Interviewer: One lysine on a helix of our target, the ribonuclease P protein component from Eubacteriales, meets two acidic side chains and a tyrosine of an antibody Fv.

The target is: MKFTTSLKKNHEFKRVYTRGKSVASSHVVLYCLKNGYNANRLGITVGSKVGNAVIRNRVRRRLKEIYRISEDMFSKGWDLVLVSRVRAGEADFKEIRSDFLQVAAKLGLVKQPGLKKEC

The starting antibody is: VH: QVKLVQSGAEVKKPGASVKVSCKASGYTFINHDYAWVRQAPGQGLEWIGEIEAVDGYTNYAQKFQGRATMTADTSTSTVYMELSSLRSEDTAVYYCARVGHIPEYFEVWGQGTTVTVSS VL: DIQMTQSPSSLSASVGDRVTITCQASQDIDGNLNWYQQKPGKAPKLLIYYADDLASGVPSRFSGSGSGTDYTFTISSLQPEDIATYYCQQSYSYPDTFGGGTKVEIK

The two are predicted to dock like this:
């Protein structure tokens, strides 16, 4: 990660859920909340209904990797929570990534080449 | 204001079907999931199933598999639950509820719809 | 299916009393347990989610605790408006299941 650290504390996740904006897709939900820093913070949540611990850990690793490879496209200054939906447990990596990029674009979090745009 | 408004009371004969509606307002309908829960007279709460509004993906309790059908209409911000082959034991108040994304909980409830099945 | 055993089924207490309700899951639910209040003729209302998190606008006299299979709901000082039936509910795995309920009355 170049400019993103982890959300760690439960109250940090709750603030993003309650005060942030969100967009849902079939495999993920993305929440964003402006944080006032020149950096991002990322929380990842994989619910119990996704599968057993092995499946949930695989999904978590995939979500982290999807963000990591896309980080350079993101605007700075956001607290982000990336939530897996149940079907992410059985989905292909490319399907999850496609959904992630779609929801990020809908939230205005992904900047275009030569332009600065923010959520 | 965030709310769920359900259709009115129904009286049905055994063997008939009933379709209950639940109209959402005050928030972005497609970003949420919806559950149906029923309560027989003097009894506790029983989960029927849930639907993801984004694309209509459903999960049903085994007891209702094959009899319950849930749908979502994004153009009207409305979810539906249809229960077929009604029996007297299906007499209950039927609730819709908005499912919280993380962790799952029933955050906002409709007012309930009384369905009476009698010969 | 995960069975939720809630106790007691009913209780009577005085205003100001501490009230405790327990809920036991048939398997580990990893804190995925919610508590609801239902007054006669009304829909349930979420009080506590994820074992111990207070829902928005809920008075602080309500609290939850527990882990694994054993969970506890507490009203620290019972008020007249707390007369209701209380339900636990697990959201760990499909199908979601509820406890049998606890009817709370004032003496």
């Amino acid at each position: 990660m170049k400019f993103t650290t982890s959300l760690k504390k439960n109250h940090e996740f709750k603030r993003v859920y309650t005060r942030g904006k969100s967009v849902a897709s079939s495999h993920v939900v993305l929440y964003c909340l402006k944080n006032g820093y020149n950096a991002n913070r990322l929380g990842i949540t994989v619910g119990s209904k996704v599968g057993n611990a092995v499946i949930r850990n695989r999904v978590r690793r995939r979500l982290k990797e999807i963000y990591r490879i896309s980080e350079d496209m993101f605007s700075k200054g956001w607290d982000l929570v990336l939530v897996s939906r149940v079907r992410a447990g059985e989905a292909d990596f490319k399907e999850i990534r496609s959904d992630f990029l779609q929801v990020a674009a809908k939230l205005g979090l992904v900047k275009q080449p030569g332009l600065k745009k923010e959520c | 204001q965030v709310k769920l408004v359900q259709s009115g009371a129904e009286v049905k004969k055994p063997g008939a079907s009933v379709k209950v509606s639940c109209k959402a307002s005050g928030y972005t309908f497609i970003n949420h999931d919806y559950a149906w829960v029923r309560q027989a007279p003097g009894q506790g709460l029983e989960w029927i199933g849930e639907i993801e509004a984004v694309d209509g993906y459903t999960n049903y309790a085994q007891k209702f598999q094959g009899r319950a059908t849930m749908t979502a209409d994004t153009s009207t911000s409305t979810v539906y639950m249809e229960l077929s082959s009604l029996r007297s034991e299906d007499t209950a108040v039927y609730y819709c509820a908005r499912v919280g994304h993380i962790p799952e909980y029933f955050e906002v409830w409709g007012q309930g719809t009384t369905v009476t099945v009698s010969s | 299916d995960i069975q939720m055993t809630q106790s007691p089924s009913s209780l009577s207490a005085s205003v100001g009393d501490r009230v405790t309700i327990t809920c036991q899951a048939s398997q580990d639910i990893d804190g995925n347990l919610n508590w609801y209040q239902q007054k006669p003729g009304k829909a349930p209302k979420l009080l506590i989610y994820y074992a111990d998190d207070l829902a928005s606008g809920v008075p602080s006299r309500f609290s939850g605790s527990g882990s694994g299979t054993d969970y506890t709901f507490t009203i620290s000082s019972l008020q007249p408006e707390d007369i209701a039936t209380y339900y636990c509910q697990q959201s760990y795995s499909y199908p979601d299941t509820f406890g049998g309920g606890t009817k709370v009355e004032i003496k």

How do they fit together?

Designer: That lysine, Lys49, forms salt bridges with heavy Glu104 and light Asp96. Arg85 and Arg87 meet acidic heavy-chain residues, while Tyr17 and Val83 face heavy CDR-H3. Antibody residues are marked heavy or light, the rest are the target's, and each chain is numbered sequentially. Every structure and binding verdict here comes from computation, not experiment.

Interviewer: The first mutant combines heavy E52Y, V54N and G100F. Heavy Glu52 pairs with both arginines, heavy Val54 touches Ser25, and heavy Gly100 has no steady partner. What happens?

Designer: Predicted binding is improved, making this the reference, the design we build on. Heavy Tyr52 lies against Arg85, heavy Asn54 hydrogen-bonds to it, and heavy Phe100 reaches Tyr17 and Tyr31. Added aromatic packing may outweigh the lost salt bridges.

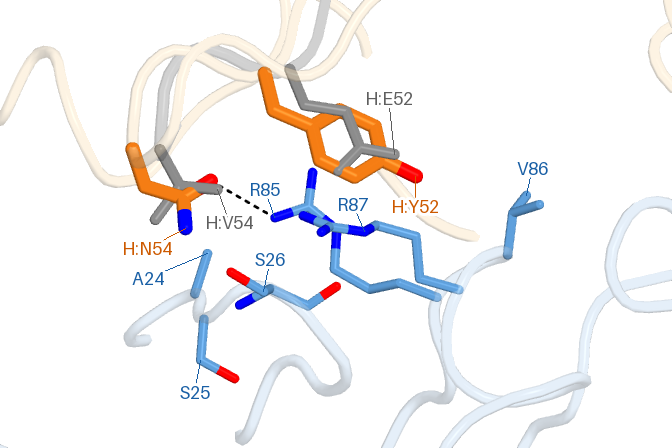
Heavy V54N and E52Y near Ser25, Arg85 and Arg87, with old side chains gray, new ones orange and target residues blue. Dashes in these pictures mark polar contacts in a single prediction; a bond that most other predictions lack is treated as absent in the text.

Interviewer: What about heavy N54V, I102L and P103Y? Heavy Asn54 contacts Ser25 and Arg85, heavy Ile102 touches Thr45 and Val83, and heavy Pro103 grazes Tyr17.

Designer: This ranks better and becomes the reference. Heavy Leu102 adds Tyr17 to that position's partners, perhaps filling the space more fully. Heavy Val54 gives up the Arg85 hydrogen bond, and heavy Tyr103 only brushes Tyr17.

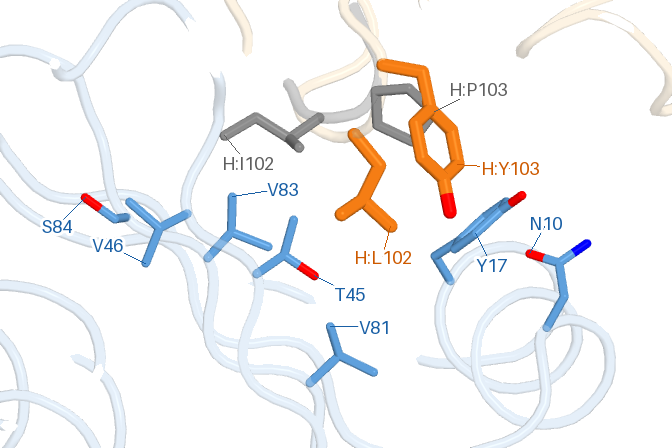
Heavy I102L and P103Y near Tyr17, Thr45 and Val83.

Interviewer: Next come heavy N31S with light S93Y and Y94E. Heavy Asn31 hydrogen-bonds to the backbone of Ser22 and Ala24, light Ser93 skims Lys49, and light Tyr94 rests against Lys49 and Val86.

Designer: It ranks far worse. No reliable bound arrangement emerges, so new contacts can't explain it.

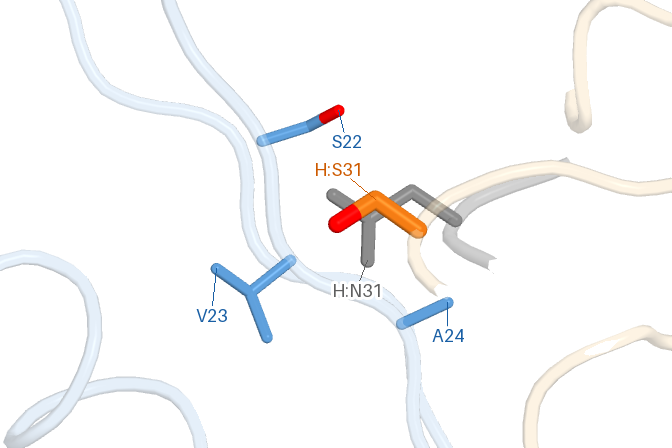
Heavy N31S beside Ser22, Val23 and Ala24.

Interviewer: And light Y49I, L54F and Y94N? Light Tyr49 grazes Lys14 and Tyr17, light Leu54 grazes Lys14, and light Tyr94 covers Lys49 and Val86.

Designer: Predicted binding is reduced. Light Ile49 has no steady contact, and the light Phe54 backbone hydrogen-bonds to Lys14. Light Asn94 hydrogen-bonds to Lys49 but misses Val86, so polar contacts may not make up for the ring.

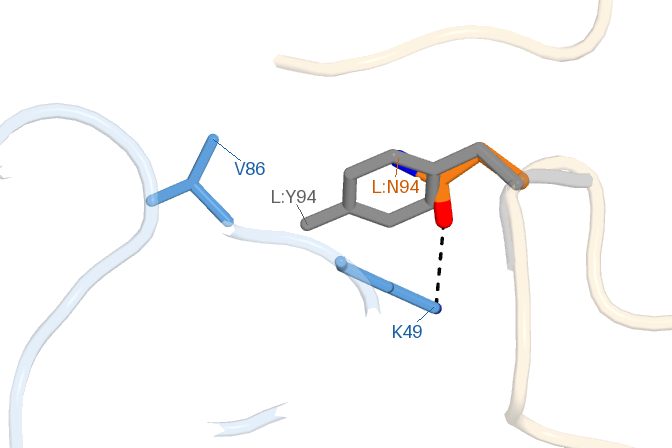
Light Y94N beside Lys49 and Val86.

Interviewer: Take heavy V54I with light S93R and Y94V. The old residues touch, respectively, Ser25, Lys49 faintly, and Lys49 plus Val86.

Designer: These are expected to hurt badly. Heavy Ile54 keeps Ser25, but light Val94 loses Val86. Light Arg93 hydrogen-bonds to the Ser48 backbone while sitting near Arg56, which probably repels it.

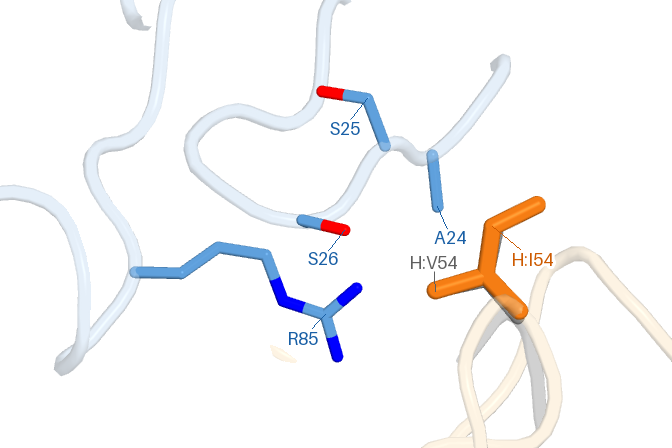
Heavy V54I near Ser25 and Arg85.

Interviewer: How about heavy D55A and Y57N with light Y94I? Heavy Asp55 hydrogen-bonds to Ser26 and pairs with Arg87, heavy Tyr57 lies against Arg87, and light Tyr94 spans Lys49 and Val86.

Designer: Predicted binding is greatly reduced, with no trustworthy placement of the antibody. Changing both partners of Arg87 along with the light-chain ring may remove too much support.

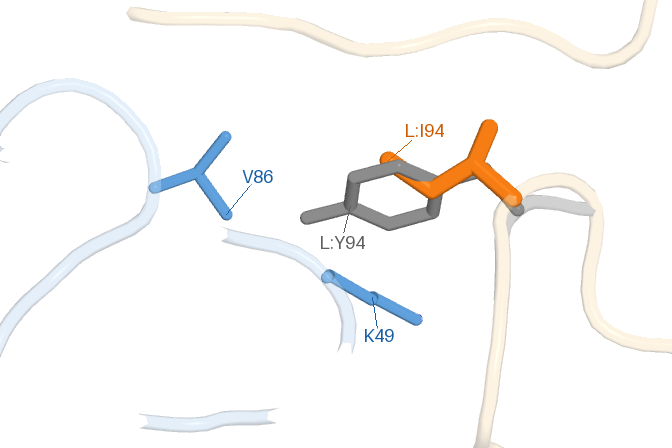
Light Y94I beside Lys49 and Val86.

Interviewer: Heavy D55S, Y57P and Y103R change those same Arg87 partners, plus the ring brushing Tyr17. The result?

Designer: The mutant ranks far worse. Heavy Ser55 keeps the Ser26 hydrogen bond, heavy Pro57 still touches Arg87, and heavy Arg103 finds no steady partner. The missing salt bridge is a plausible cause, though proline could also strain the loop.

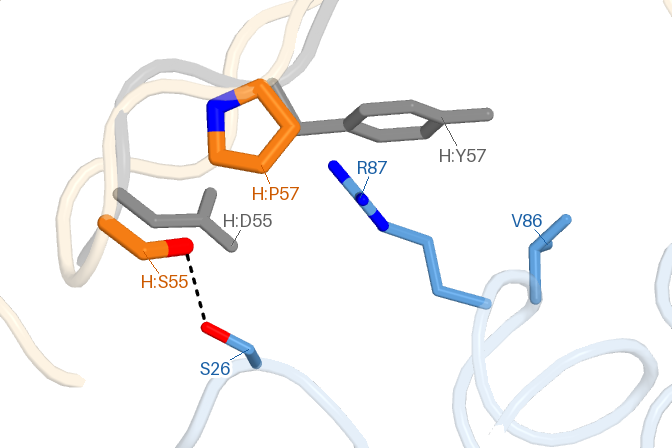
Heavy D55S and Y57P near Ser26 and Arg87.

Interviewer: Consider heavy D55Q and F100S with light Y49W. Heavy Asp55 holds Ser26 and Arg87, heavy Phe100 leans on Tyr17, and light Tyr49 skims Lys14 and Tyr17.

Designer: They are predicted to impair binding severely. Light Trp49 meets Lys14, but heavy Gln55 retains only Ser26, and heavy Ser100 hardly reaches Tyr17. Losing both a charge pair and aromatic packing likely dominates.

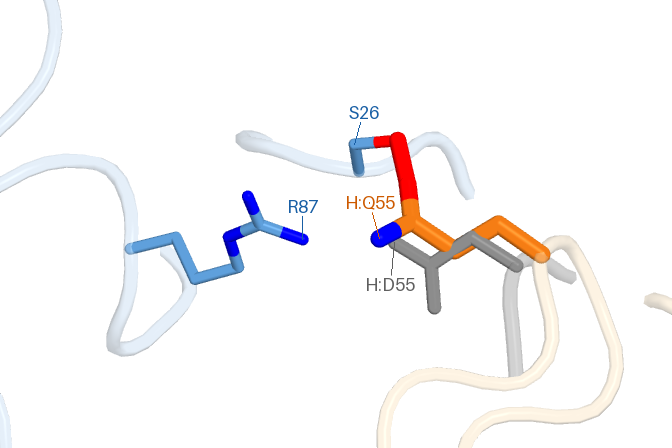
Heavy D55Q beside Ser26 and Arg87.

Interviewer: What of heavy L102I and light S93D? Heavy Leu102 touches Tyr17, Thr45 and Val83, while light Ser93 grazes Lys49.

Designer: The pair is predicted to improve binding and joins the reference. Heavy Ile102 keeps Tyr17 and Val83, and heavy Asn31 gains Val23. Light Asp93 only skims Lys49, so contacts explain little, though its negative charge may suit this basic surface.

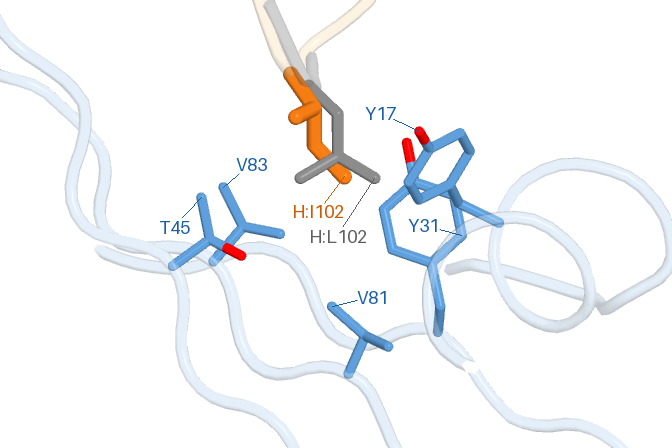
Heavy L102I near Tyr17, Thr45 and Val83.

Interviewer: Now light D53R and Y92H. Light Asp53 brushes Lys14, and light Tyr92 rests on Ser48, hydrogen-bonding through its own backbone.

Designer: Predicted binding is essentially unchanged, so the reference stays. Light Arg53 touches Asn10, and light His92 preserves both Ser48 interactions, suggesting another ring can serve there.

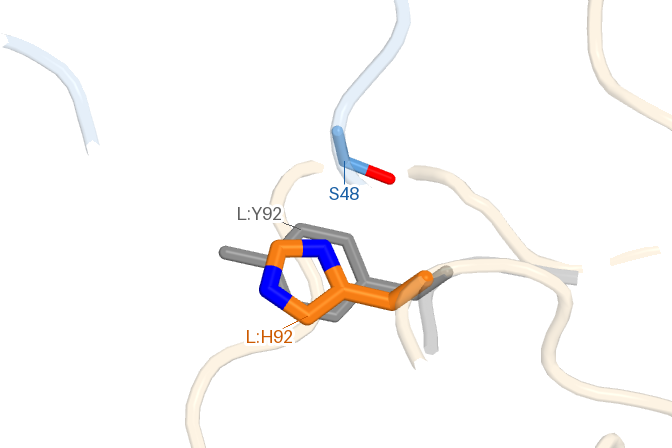
Light Y92H beside Ser48.

Interviewer: And heavy N31Y and Y57D with light Y92N? The old residues engage the Ser22 to Ala24 strand, Arg87 and Ser48, respectively.

Designer: That ranks worse. Heavy Asp57 gains a salt bridge to Arg87, and light Asn92 trades Ser48 packing for a hydrogen bond. Heavy Tyr31 lies on Val23 and Ala24 without hydrogen-bonding to the strand's backbone, possibly the costly loss.

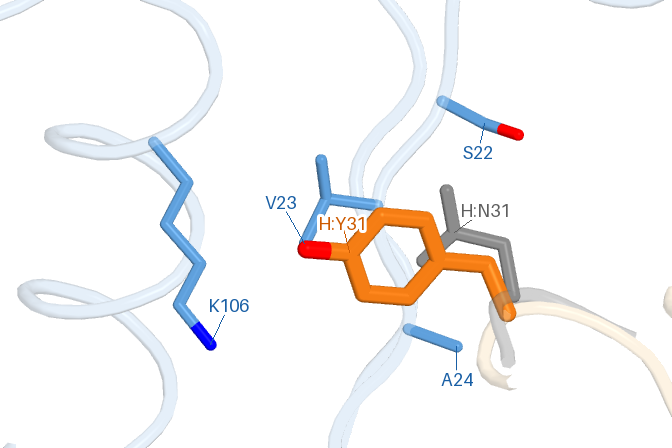
Heavy N31Y near Ser22, Val23 and Ala24.

Interviewer: Suppose heavy Y57D comes with heavy F100Y, changing the rings against Arg87 and Tyr17.

Designer: This is expected to hurt. Heavy Asp57 again pairs with Arg87, heavy Tyr100 adds a hydrogen bond to the Tyr17 backbone, and heavy His101 gains one to Tyr31. The contacts don't explain the decline, though burying polar groups can be costly.

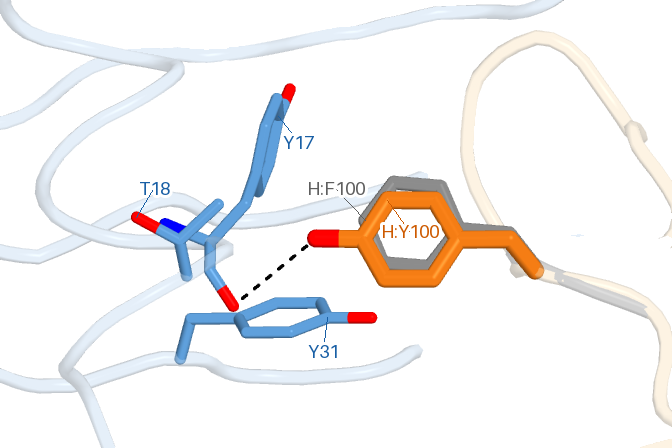
Heavy F100Y near Tyr17, Thr18 and Tyr31.

Interviewer: What do heavy Y52I and D55M do? Heavy Tyr52 covers Arg85, and heavy Asp55 holds Ser26 and Arg87.

Designer: Predicted binding is sharply reduced. Heavy Ile52 scarcely reaches Arg85, while heavy Met55 touches Ser26 and Arg87 without polar bonds. These arginines seem poorly served by aliphatic partners.

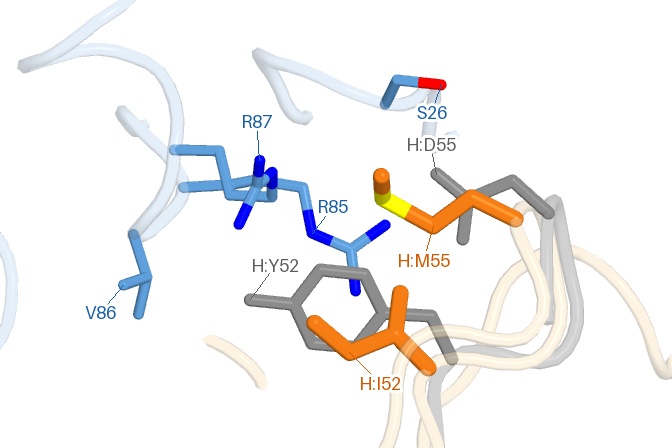
Heavy D55M and Y52I near Ser26, Arg85 and Arg87.

Interviewer: Then heavy V54I, at the Ser25 contact, with light Y94K, at the Lys49 and Val86 contact?

Designer: It ranks far worse, yielding no dependable complex. A lysine facing Lys49 may be repelled, but neither replacement is isolated.

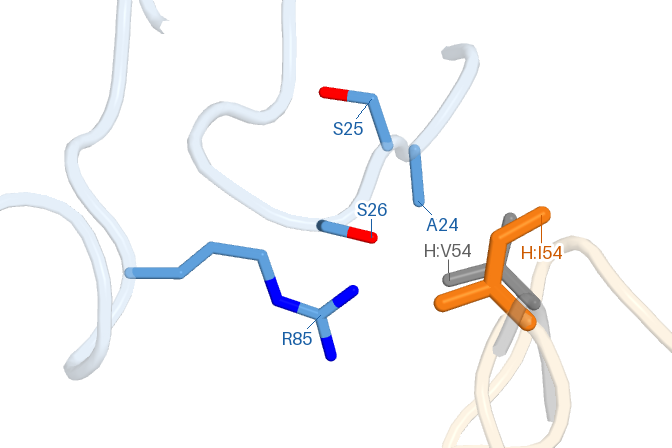
Heavy V54I near Ala24, Ser25 and Ser26.

Interviewer: And heavy D55T with light D53G and L54F? Heavy Asp55 bonds to Ser26 and Arg87, and both light residues graze Lys14.

Designer: These are predicted to impair binding. Light Gly53 has no steady partner, and the light Phe54 backbone hydrogen-bonds to Lys14. Heavy Thr55 merely touches Ser26, again suggesting the carboxylate matters.

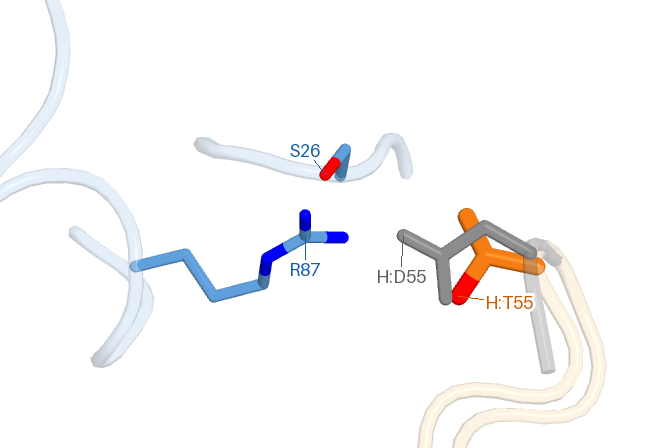
Heavy D55T beside Ser26 and Arg87.

Interviewer: Which design comes out best?

Designer: The reference carrying heavy E52Y, G100F and P103Y with light S93D. It ranks far better than the start, with a confidently predicted interface.

Its sequence is: VH: QVKLVQSGAEVKKPGASVKVSCKASGYTFINHDYAWVRQAPGQGLEWIGEIYAVDGYTNYAQKFQGRATMTADTSTSTVYMELSSLRSEDTAVYYCARVFHIYEYFEVWGQGTTVTVSS VL: DIQMTQSPSSLSASVGDRVTITCQASQDIDGNLNWYQQKPGKAPKLLIYYADDLASGVPSRFSGSGSGTDYTFTISSLQPEDIATYYCQQSYDYPDTFGGGTKVEIK

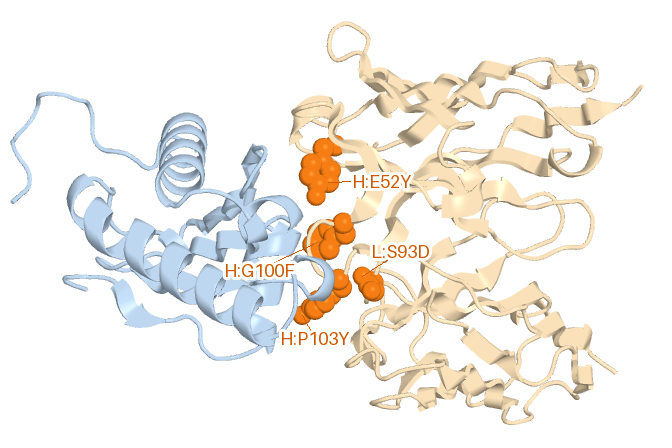
The final complex, with the target pale blue, the antibody pale orange and side chains that differ from the start as orange spheres.

Interviewer: So what does this target want?

Designer: Replacements come in groups, so individual roles are inferred, but the predictions favor acids and aromatic rings around its basic residues. Arg85 takes heavy Asp33 and Tyr52, and Arg87 takes heavy Asp55 and Tyr57. Lys49 takes heavy Glu104, light Asp96 and light Tyr94, whose ring also reaches Val86. They also favor heavy Phe100 against Tyr17, isoleucine or leucine at heavy 102 against Val83, and heavy Asn31 along the strand backbone.

They argue against positive charge at light 93 or 94, and against giving up heavy Asn31, heavy Asp55, heavy Tyr57 or light Tyr94, since every mutant replacing any of those ranks worse.